# Side-chain changes in a minibinder against an Amycolatopsis tetratricopeptide repeat protein

The target is a tetratricopeptide repeat-containing protein from *Amycolatopsis*.

Target sequence: MEYRGLLTEATGRLSERHPNVLDLRFGLALALAKAGQVTEALSTWTLLLGDSVEVRGERHGETRKIREQLEYWGTRE

Starting binder sequence: MSEEDKKIIKEIREILLELSKSEGPIPEDYKEPFNILLLVAIKAEVLGENEEVRKEIKENLKDSRKMAKLLLESLKKGEKAPEEVKEIVKKI

All structures and binding outcomes here are computed predictions, untested by experiment.

## Candidate 1

The first candidate carries p.Arg13Lys + p.Lys21Glu + p.Pro27Ile + p.Val46Gly. In the starting binder, Arg13 hydrogen-bonds to the backbone of target Glu2 and touches target Leu6, Lys21 meets target Ala10, Val46 meets target Gln37, and Pro27 has no stable partner.

The predicted interaction loses strength against the starting design, which remains the current lead. The variant cannot be placed reliably on the target, so contacts cannot explain the loss.

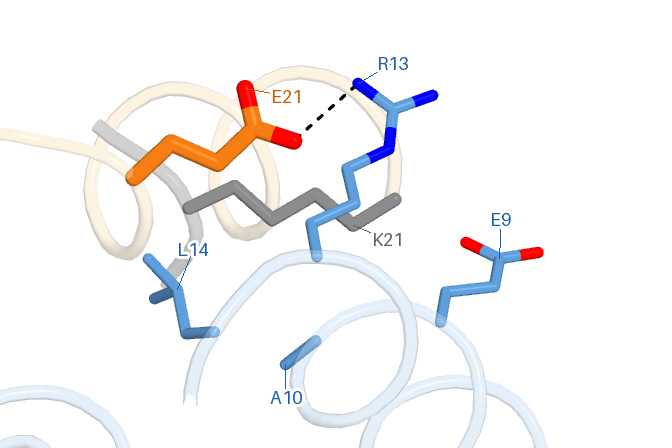
Binder p.Lys21Glu, with the old side chain gray, the new one orange, and target Glu9, Ala10, Arg13 and Leu14 blue. Each close-up shows one of several predicted models, with close polar atoms joined by dashes; the description keeps to bonds found in a majority of the models.

## Candidate 2

In the binder's first helix, p.Arg13His + p.Ser20Val replaces the arginine beside target Glu2 and Leu6 and a serine whose backbone hydrogen-bonds to target Asn20.

Introduced together, these changes are a large predicted improvement for binding and are carried forward. Val20 keeps the backbone bond and nestles against target Asn20 and Leu24, while His13 only grazes the target. The added nonpolar contact is the likelier cause, although it is not tested alone.

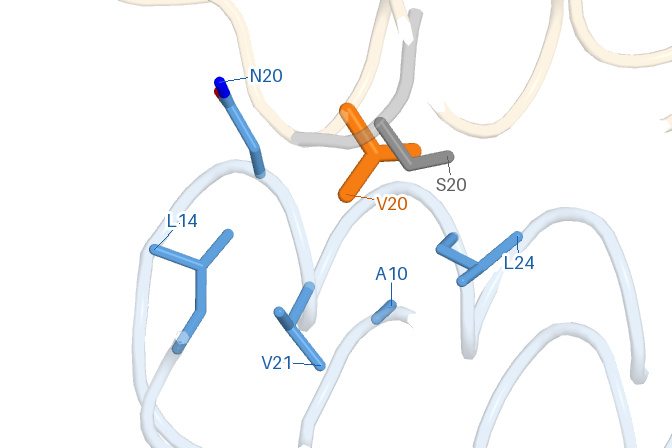
Binder p.Ser20Val with target Asn20, Val21 and Leu24.

## Candidate 3

The change p.Ile42Val shortens a residue of the binder's second helix that lies among target Tyr3, Leu28, Ala31 and Leu32.

The resulting design is predicted to bind more tightly and becomes the current lead. Val42 keeps these partners except Leu28. Being one carbon smaller may let it sit more comfortably in this hydrophobic patch, though the contacts alone do not explain the gain.

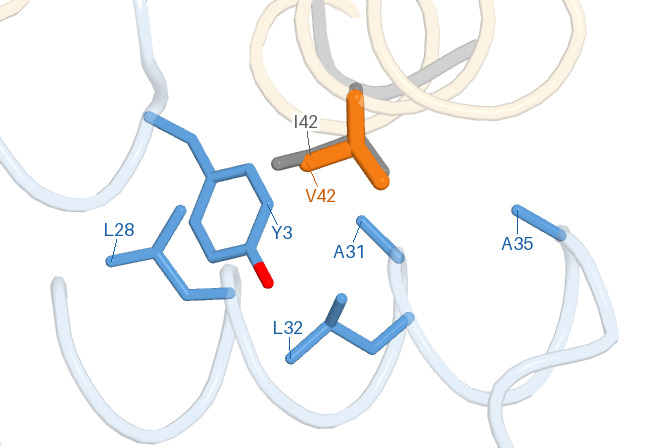
Binder p.Ile42Val with target Tyr3, Leu28, Ala31 and Leu32.

## Candidate 4

With p.Val42Asp, a carboxylate replaces the valine touching target Tyr3, Ala31 and Leu32.

When it is applied, binding is expected to weaken, so valine stays. Asp42 hydrogen-bonds to target Tyr3 and reaches Leu28 but leaves Ala31 and Leu32. The new bond probably cannot repay the cost of stripping water from a charge in nonpolar surroundings.

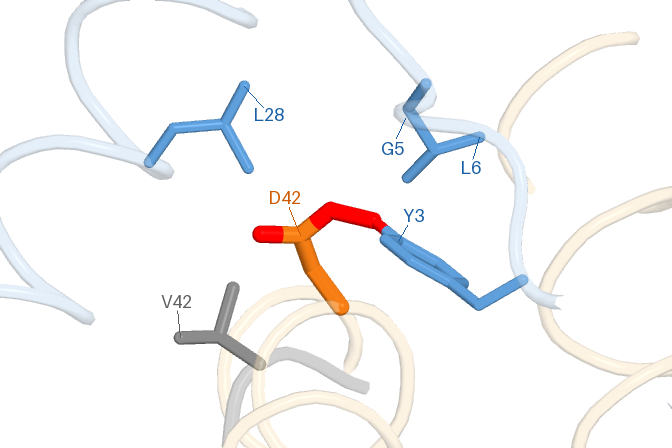
Binder p.Val42Asp with target Tyr3, Leu6 and Leu28, the old binder overlaid on the new pose.

## Candidate 5

The pair p.His13Arg + p.Leu39Glu alters a histidine resting on target Leu6 and a leucine adjoining target Ala31 and Lys34.

Should both be made, recognition is predicted to continue essentially unaltered, and the lead stands. Binder Arg13 still meets target Leu6. Glu39 gives up target Ala31 but forms a salt bridge with Lys34, while binder Lys43 gains target Lys34 and Ala35. The gains and losses may cancel.

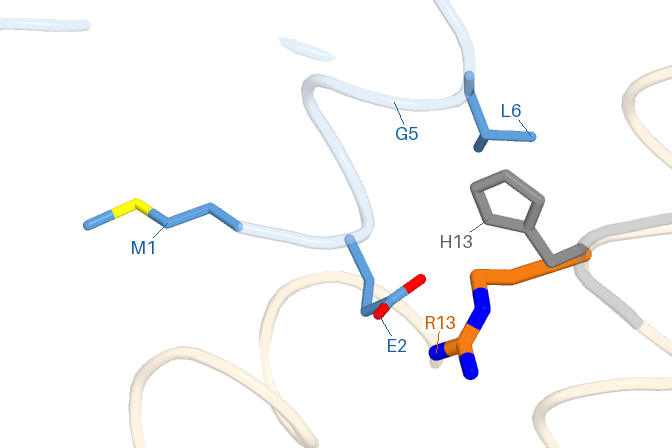
Binder p.His13Arg with target Glu2 and Leu6.

## Candidate 6

In p.Leu39Glu + p.Val42Lys, charges replace the leucine beside target Ala31 and Lys34 and the valine against target Tyr3, Ala31 and Leu32.

In the modelled complex the pair reduces affinity, and it is dropped. Glu39 again pairs with target Lys34 and Lys42 keeps valine's neighbours, but binder Val46 and Leu47 lose target Gln37 and Ala35, respectively. Since candidate 5 tolerates Glu39, the long, charged lysine in a hydrophobic site is the likelier fault.

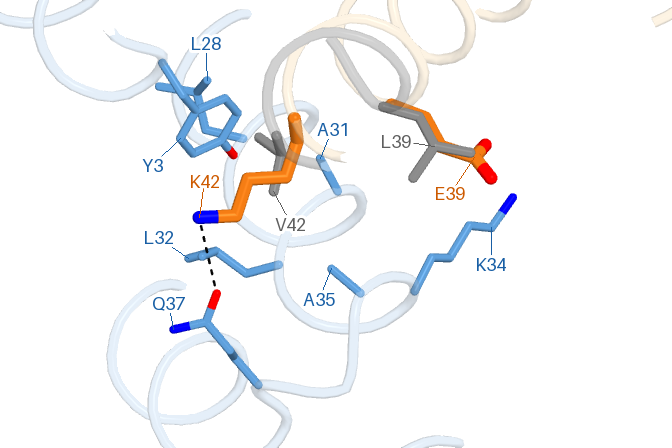
Binder p.Leu39Glu + p.Val42Lys with target Tyr3, Ala31, Leu32 and Lys34.

## Candidate 7

This candidate combines p.His13Lys + p.Val20Ile + p.Lys21Leu + p.Pro25Phe. In the lead, His13 touches target Leu6 and Val20 touches target Asn20 and Leu24, while Lys21 and Pro25 only skim the surface.

The computed interaction roughly keeps the strength of the current lead, which is retained. Lys13 moves to target Glu2, Ile20 adds target Leu6, Leu21 lies against target Arg13 and Leu14, and Phe25 finds target Pro19. Binder Lys31 also nears target Arg56, and repulsion there might offset the extra contact.

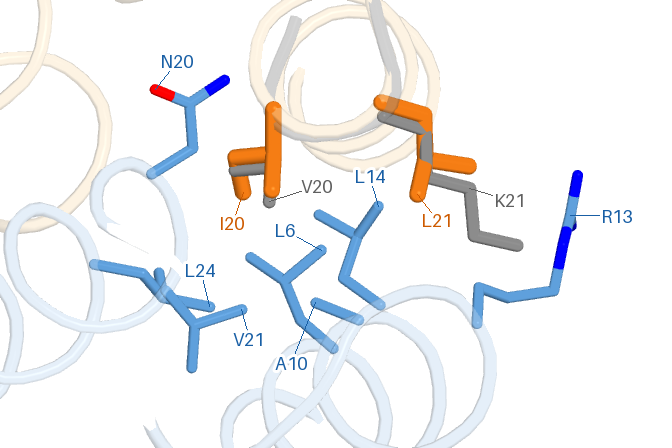
Binder p.Val20Ile + p.Lys21Leu with target Leu6, Arg13, Leu14, Asn20 and Leu24.

## Candidate 8

The changes p.Phe34Val + p.Glu45Asp shrink a ring touching target Leu24 and a glutamate that lies along target Met1 to Tyr3, hydrogen-bonding to the backbone.

The pair is predicted to be neutral for binding and is not kept. Val34 has no lasting contact, whereas Asp45 bonds to the backbone of target Glu2 and Tyr3. Either the ring contributes little or the aspartate compensates.

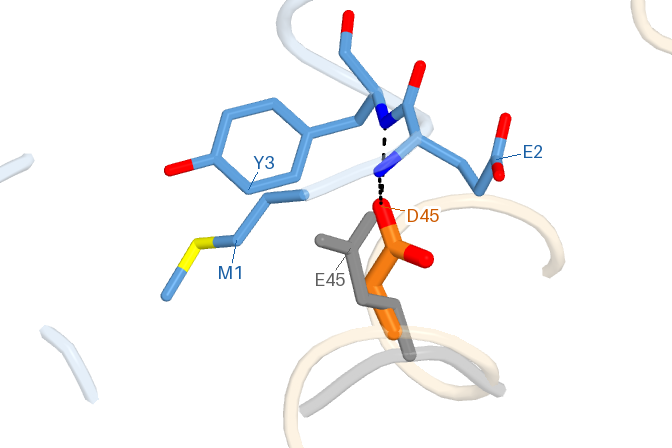
Binder p.Glu45Asp with target Met1, Glu2 and Tyr3.

## Candidate 9

Here p.His13Arg is evaluated alone, replacing the histidine on target Leu6.

The resulting binder is modelled as about as tight as the current lead, which stays. The arginine touches target Glu2 and Leu6 and bonds to the Glu2 backbone, but binder Leu16 loses target Leu6. This neutral reversal supports Val20 as the source of candidate 2's gain.

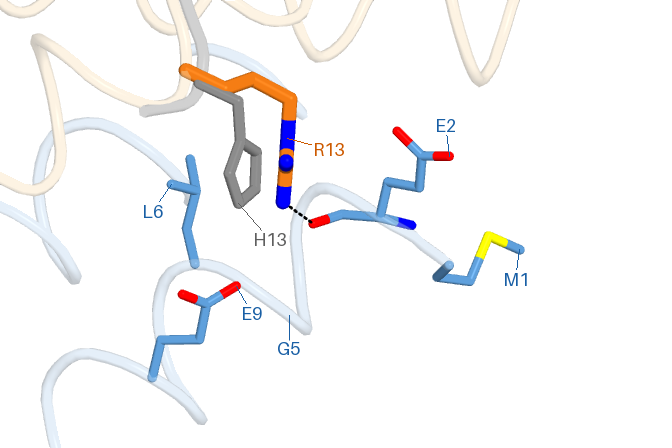
Binder p.His13Arg with target Glu2, Leu6 and Glu9.

## Candidate 10

Next comes p.Leu16Phe + p.Lys21Ala + p.Gly24Thr + p.Val42Phe. Binder Leu16 touches target Leu6, Lys21 makes only glancing contact, the Gly24 backbone bonds to target Asn20, and Val42 meets target Tyr3, Ala31 and Leu32.

When these are applied, predicted binding weakens greatly, and the set is rejected. Phe42 exchanges target Tyr3 for Ala35, and binder Glu45 no longer rests against that tyrosine. Phe16 reaches target Leu24 as binder Val20 loses it. The bulky rings plausibly crowd their neighbours aside, though no change is isolated.

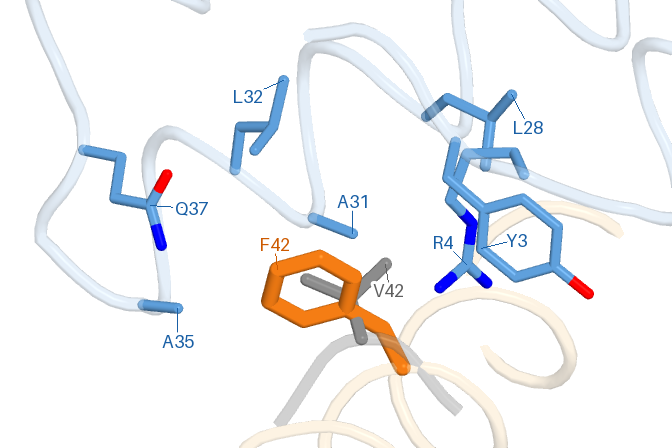
Binder p.Val42Phe with target Tyr3, Ala31, Leu32 and Ala35.

## Candidate 11

The pair p.Leu19Tyr + p.Lys31Asn replaces a leucine that brushes target Asn20 and a lysine salt-bridged to target Asp23 and Glu62.

Should both be made, recognition is expected to deteriorate sharply, so neither is kept. Tyr19 remains peripheral, Asn31 holds no steady partner, and binder Glu28 loses its bridge to target Lys65. Lost charge pairing is the probable cause, though the tyrosine may contribute.

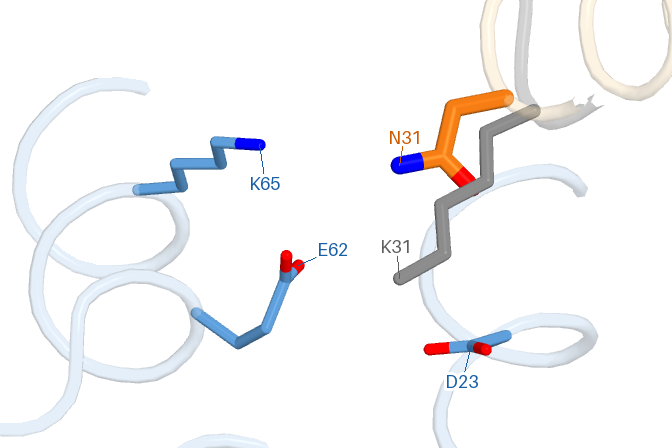
Binder p.Lys31Asn with target Asp23, Glu62 and Lys65.

## Candidate 12

The change p.Leu19Pro affects the same first-helix leucine, which scarcely reaches target Asn20.

It is computed to reduce affinity and is discarded. Pro19 makes a backbone hydrogen bond with target Asn20, while binder Val20 abandons target Asn20 and Leu24 for Ala10, Arg13 and Leu14. Proline lacks the amide hydrogen that a helix relies on, so local distortion probably displaces the valine.

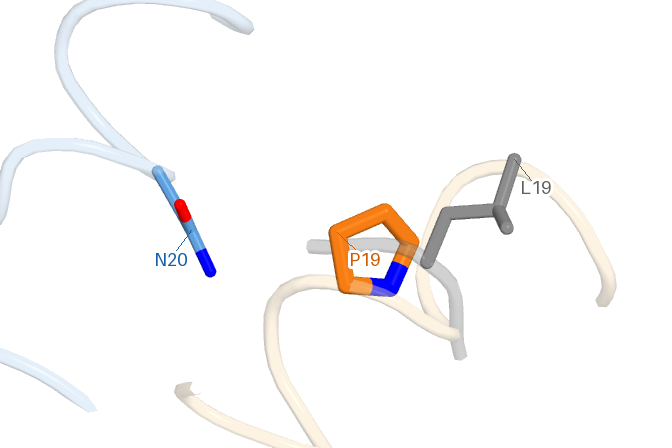
Binder p.Leu19Pro with target Asn20.

## Candidate 13

In p.Leu16Ile + p.Ile26Asn, the outgoing leucine touches target Leu6, and the loop isoleucine leans on target Asn20 and bonds to it through the backbone.

The predicted interaction stays near the strength of the current lead, which stands. Ile16 still meets target Leu6, and Asn26 keeps the hydrogen bond without the close packing. A backbone bond can survive a change of side chain, which may explain the tolerance.

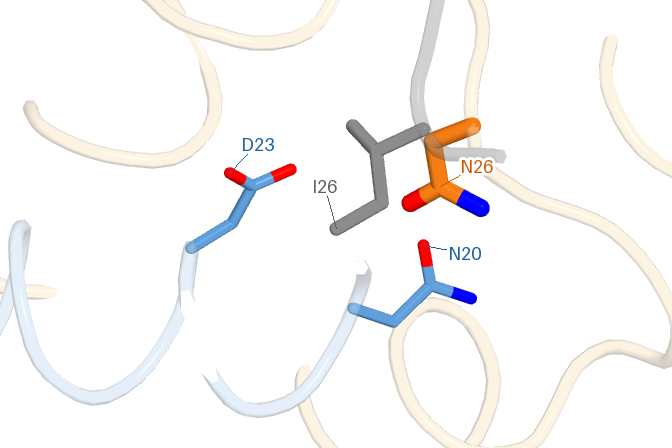
Binder p.Ile26Asn with target Asn20 and Asp23.

## Candidate 14

The set p.His13Lys + p.Val20Ile + p.Ile26Leu + p.Leu39Glu spans the interface. Binder His13 meets target Leu6, Val20 and Ile26 flank target Asn20, and Leu39 adjoins target Ala31 and Lys34.

The combination is a predicted setback for binding and is dropped. Lys13 hardly reaches target Leu6, Ile20 keeps valine's partners, Leu26 retains only its backbone bond, and Glu39 bridges to target Lys34. Only Leu26 is absent from earlier neutral candidates, yet Asn26 sheds the same packing without evident cost, so the contacts leave this result unexplained.

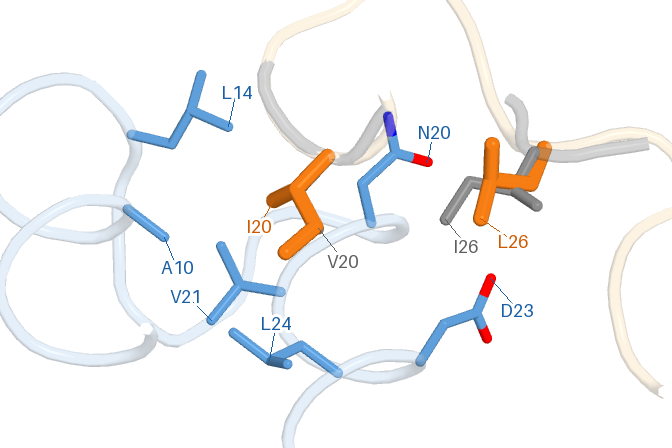
Binder p.Val20Ile + p.Ile26Leu with target Asn20, Asp23 and Leu24.

## Candidate 15

Here p.His13Lys + p.Pro25Phe replaces the histidine on target Leu6 and a loop proline at the fringe of target Asn20.

The result is predicted to bind about as tightly as the current lead and is not adopted. Lys13 makes only faint contact, while Phe25 rests on target His18 and Pro19. As in candidate 7, binder Lys31 approaches the like-charged target Arg56, possibly cancelling any benefit.

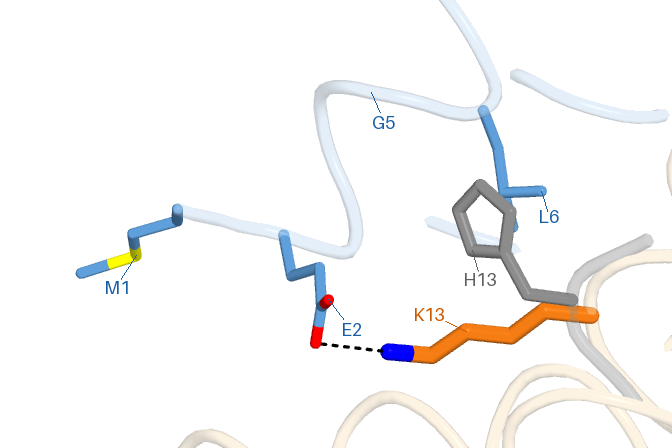
Binder p.His13Lys with target Glu2 and Leu6.

## Candidate 16

The single change p.His13Lys again replaces the histidine touching target Leu6.

When it is applied, modelled binding persists nearly unchanged, and the lead is retained. Lys13 takes over the contact with target Leu6, which binder Leu16 loses. The lysine's hydrocarbon stem apparently substitutes adequately for the ring.

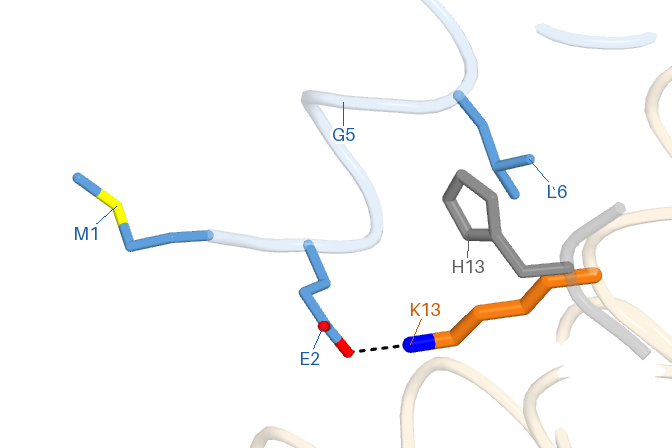
Binder p.His13Lys with target Met1, Glu2, Gly5 and Leu6.

## Candidate 17

This candidate carries p.His13Phe + p.Leu19Asn + p.Gly24Gln + p.Val46His. Binder His13 touches target Leu6, Leu19 grazes target Asn20, Gly24 bonds to that asparagine, and Val46 meets target Gln37.

With these changes, recognition is predicted to deteriorate, so none is kept. Phe13 adds target Glu2 and Tyr3, and His46 adds target Met1 and a hydrogen bond to Tyr3. However, binder Leu16 and Phe34 lose target Leu6 and Leu24, respectively. Each loss is tolerated elsewhere, so the cause remains uncertain.

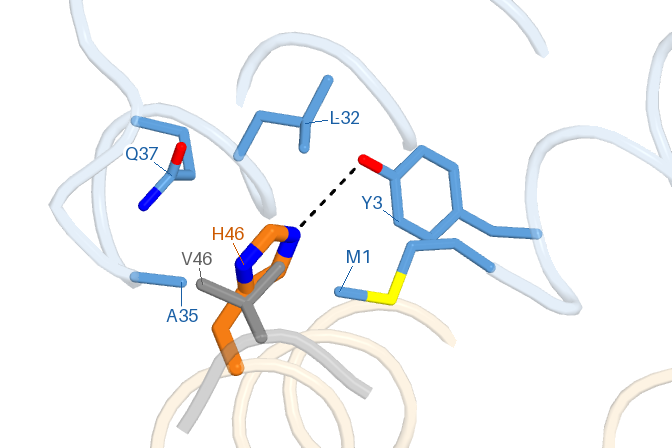
Binder p.Val46His with target Met1, Tyr3 and Gln37.

## Candidate 18

The changes are p.His13Arg + p.Leu19Ile + p.Lys21Leu + p.Leu39Glu. Binder His13 rests on target Leu6 and Leu39 on target Ala31 and Lys34, while Leu19 and Lys21 are marginal to the interface.

In the modelled complex the set enhances affinity, and it becomes the current lead. Binder Arg13 and Glu39 form salt bridges with target Glu2 and Lys34, respectively. Leu21 settles against target Arg13 and Leu14, and Ile19 stays peripheral. Comparison with candidate 5 implicates Ile19 or Leu21. The leucine's nonpolar contact is plausible as a cause, but it also occurs in neutral candidate 7, so the gain may require the combination.

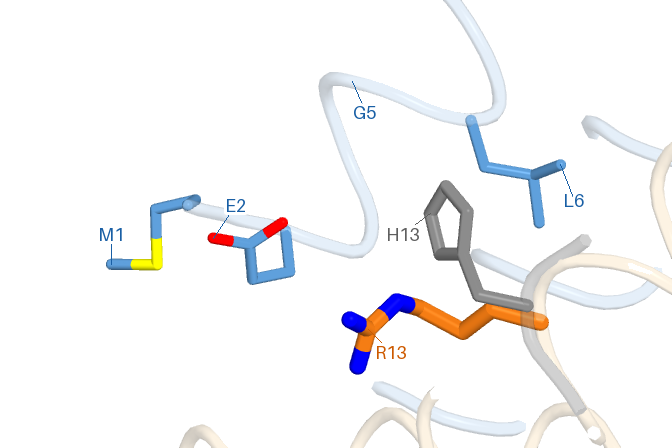
Binder p.His13Arg with target Met1, Glu2 and Leu6.

## Candidate 19

The change p.Glu28Pro removes a glutamate that bridges to target Lys65 but lies near the like-charged target Glu62.

The predicted interaction keeps about the strength of the current lead, and glutamate stays. Pro28 makes no sustained contact, so an attraction and a repulsion may simply disappear together.

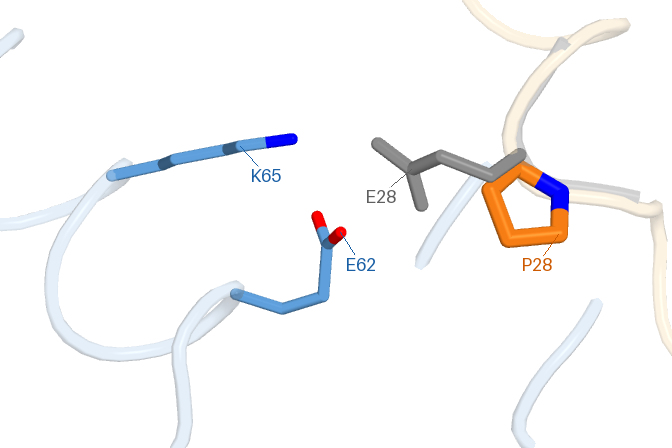
Binder p.Glu28Pro with target Glu62 and Lys65.

## The final design and what the predictions favour

The best design is candidate 18, predicted to bind far better than the start. It differs from the start by p.Leu19Ile + p.Ser20Val + p.Lys21Leu + p.Leu39Glu + p.Ile42Val.

Final binder sequence: MSEEDKKIIKEIREILLEIVLSEGPIPEDYKEPFNILLEVAVKAEVLGENEEVRKEIKENLKDSRKMAKLLLESLKKGEKAPEEVKEIVKKI

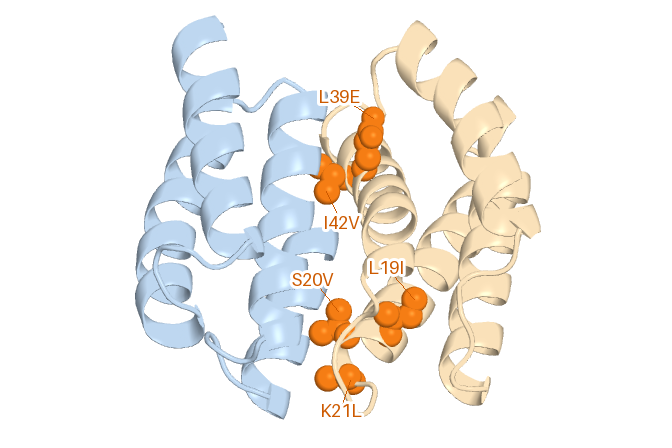
The final complex, with the target pale blue, the binder pale orange and side chains that differ from the start as orange spheres.

The predictions favour compact nonpolar side chains at binder position 42, against target Tyr3, Ala31 and Leu32, and at position 20, against target Asn20 and Leu24. Valine suits both. They also appear to favour lysine at position 31, facing target Asp23 and Glu62. Backbone bonds from binder positions 20, 24 and 26 hold target Asn20, and an acidic residue at 45 engages the backbone of target Glu2 and Tyr3. Binder Leu17 and Leu38 supply further hydrophobic contact, though neither is varied.

Binder Arg13, Ile19, Leu21 and Glu39 are favoured as a group, while position 13 alone accepts histidine, lysine or arginine about equally. The predictions argue against charge at position 42 and proline at 19 and, less directly, against an aromatic ring at 42 or removal of the positive charge at 31.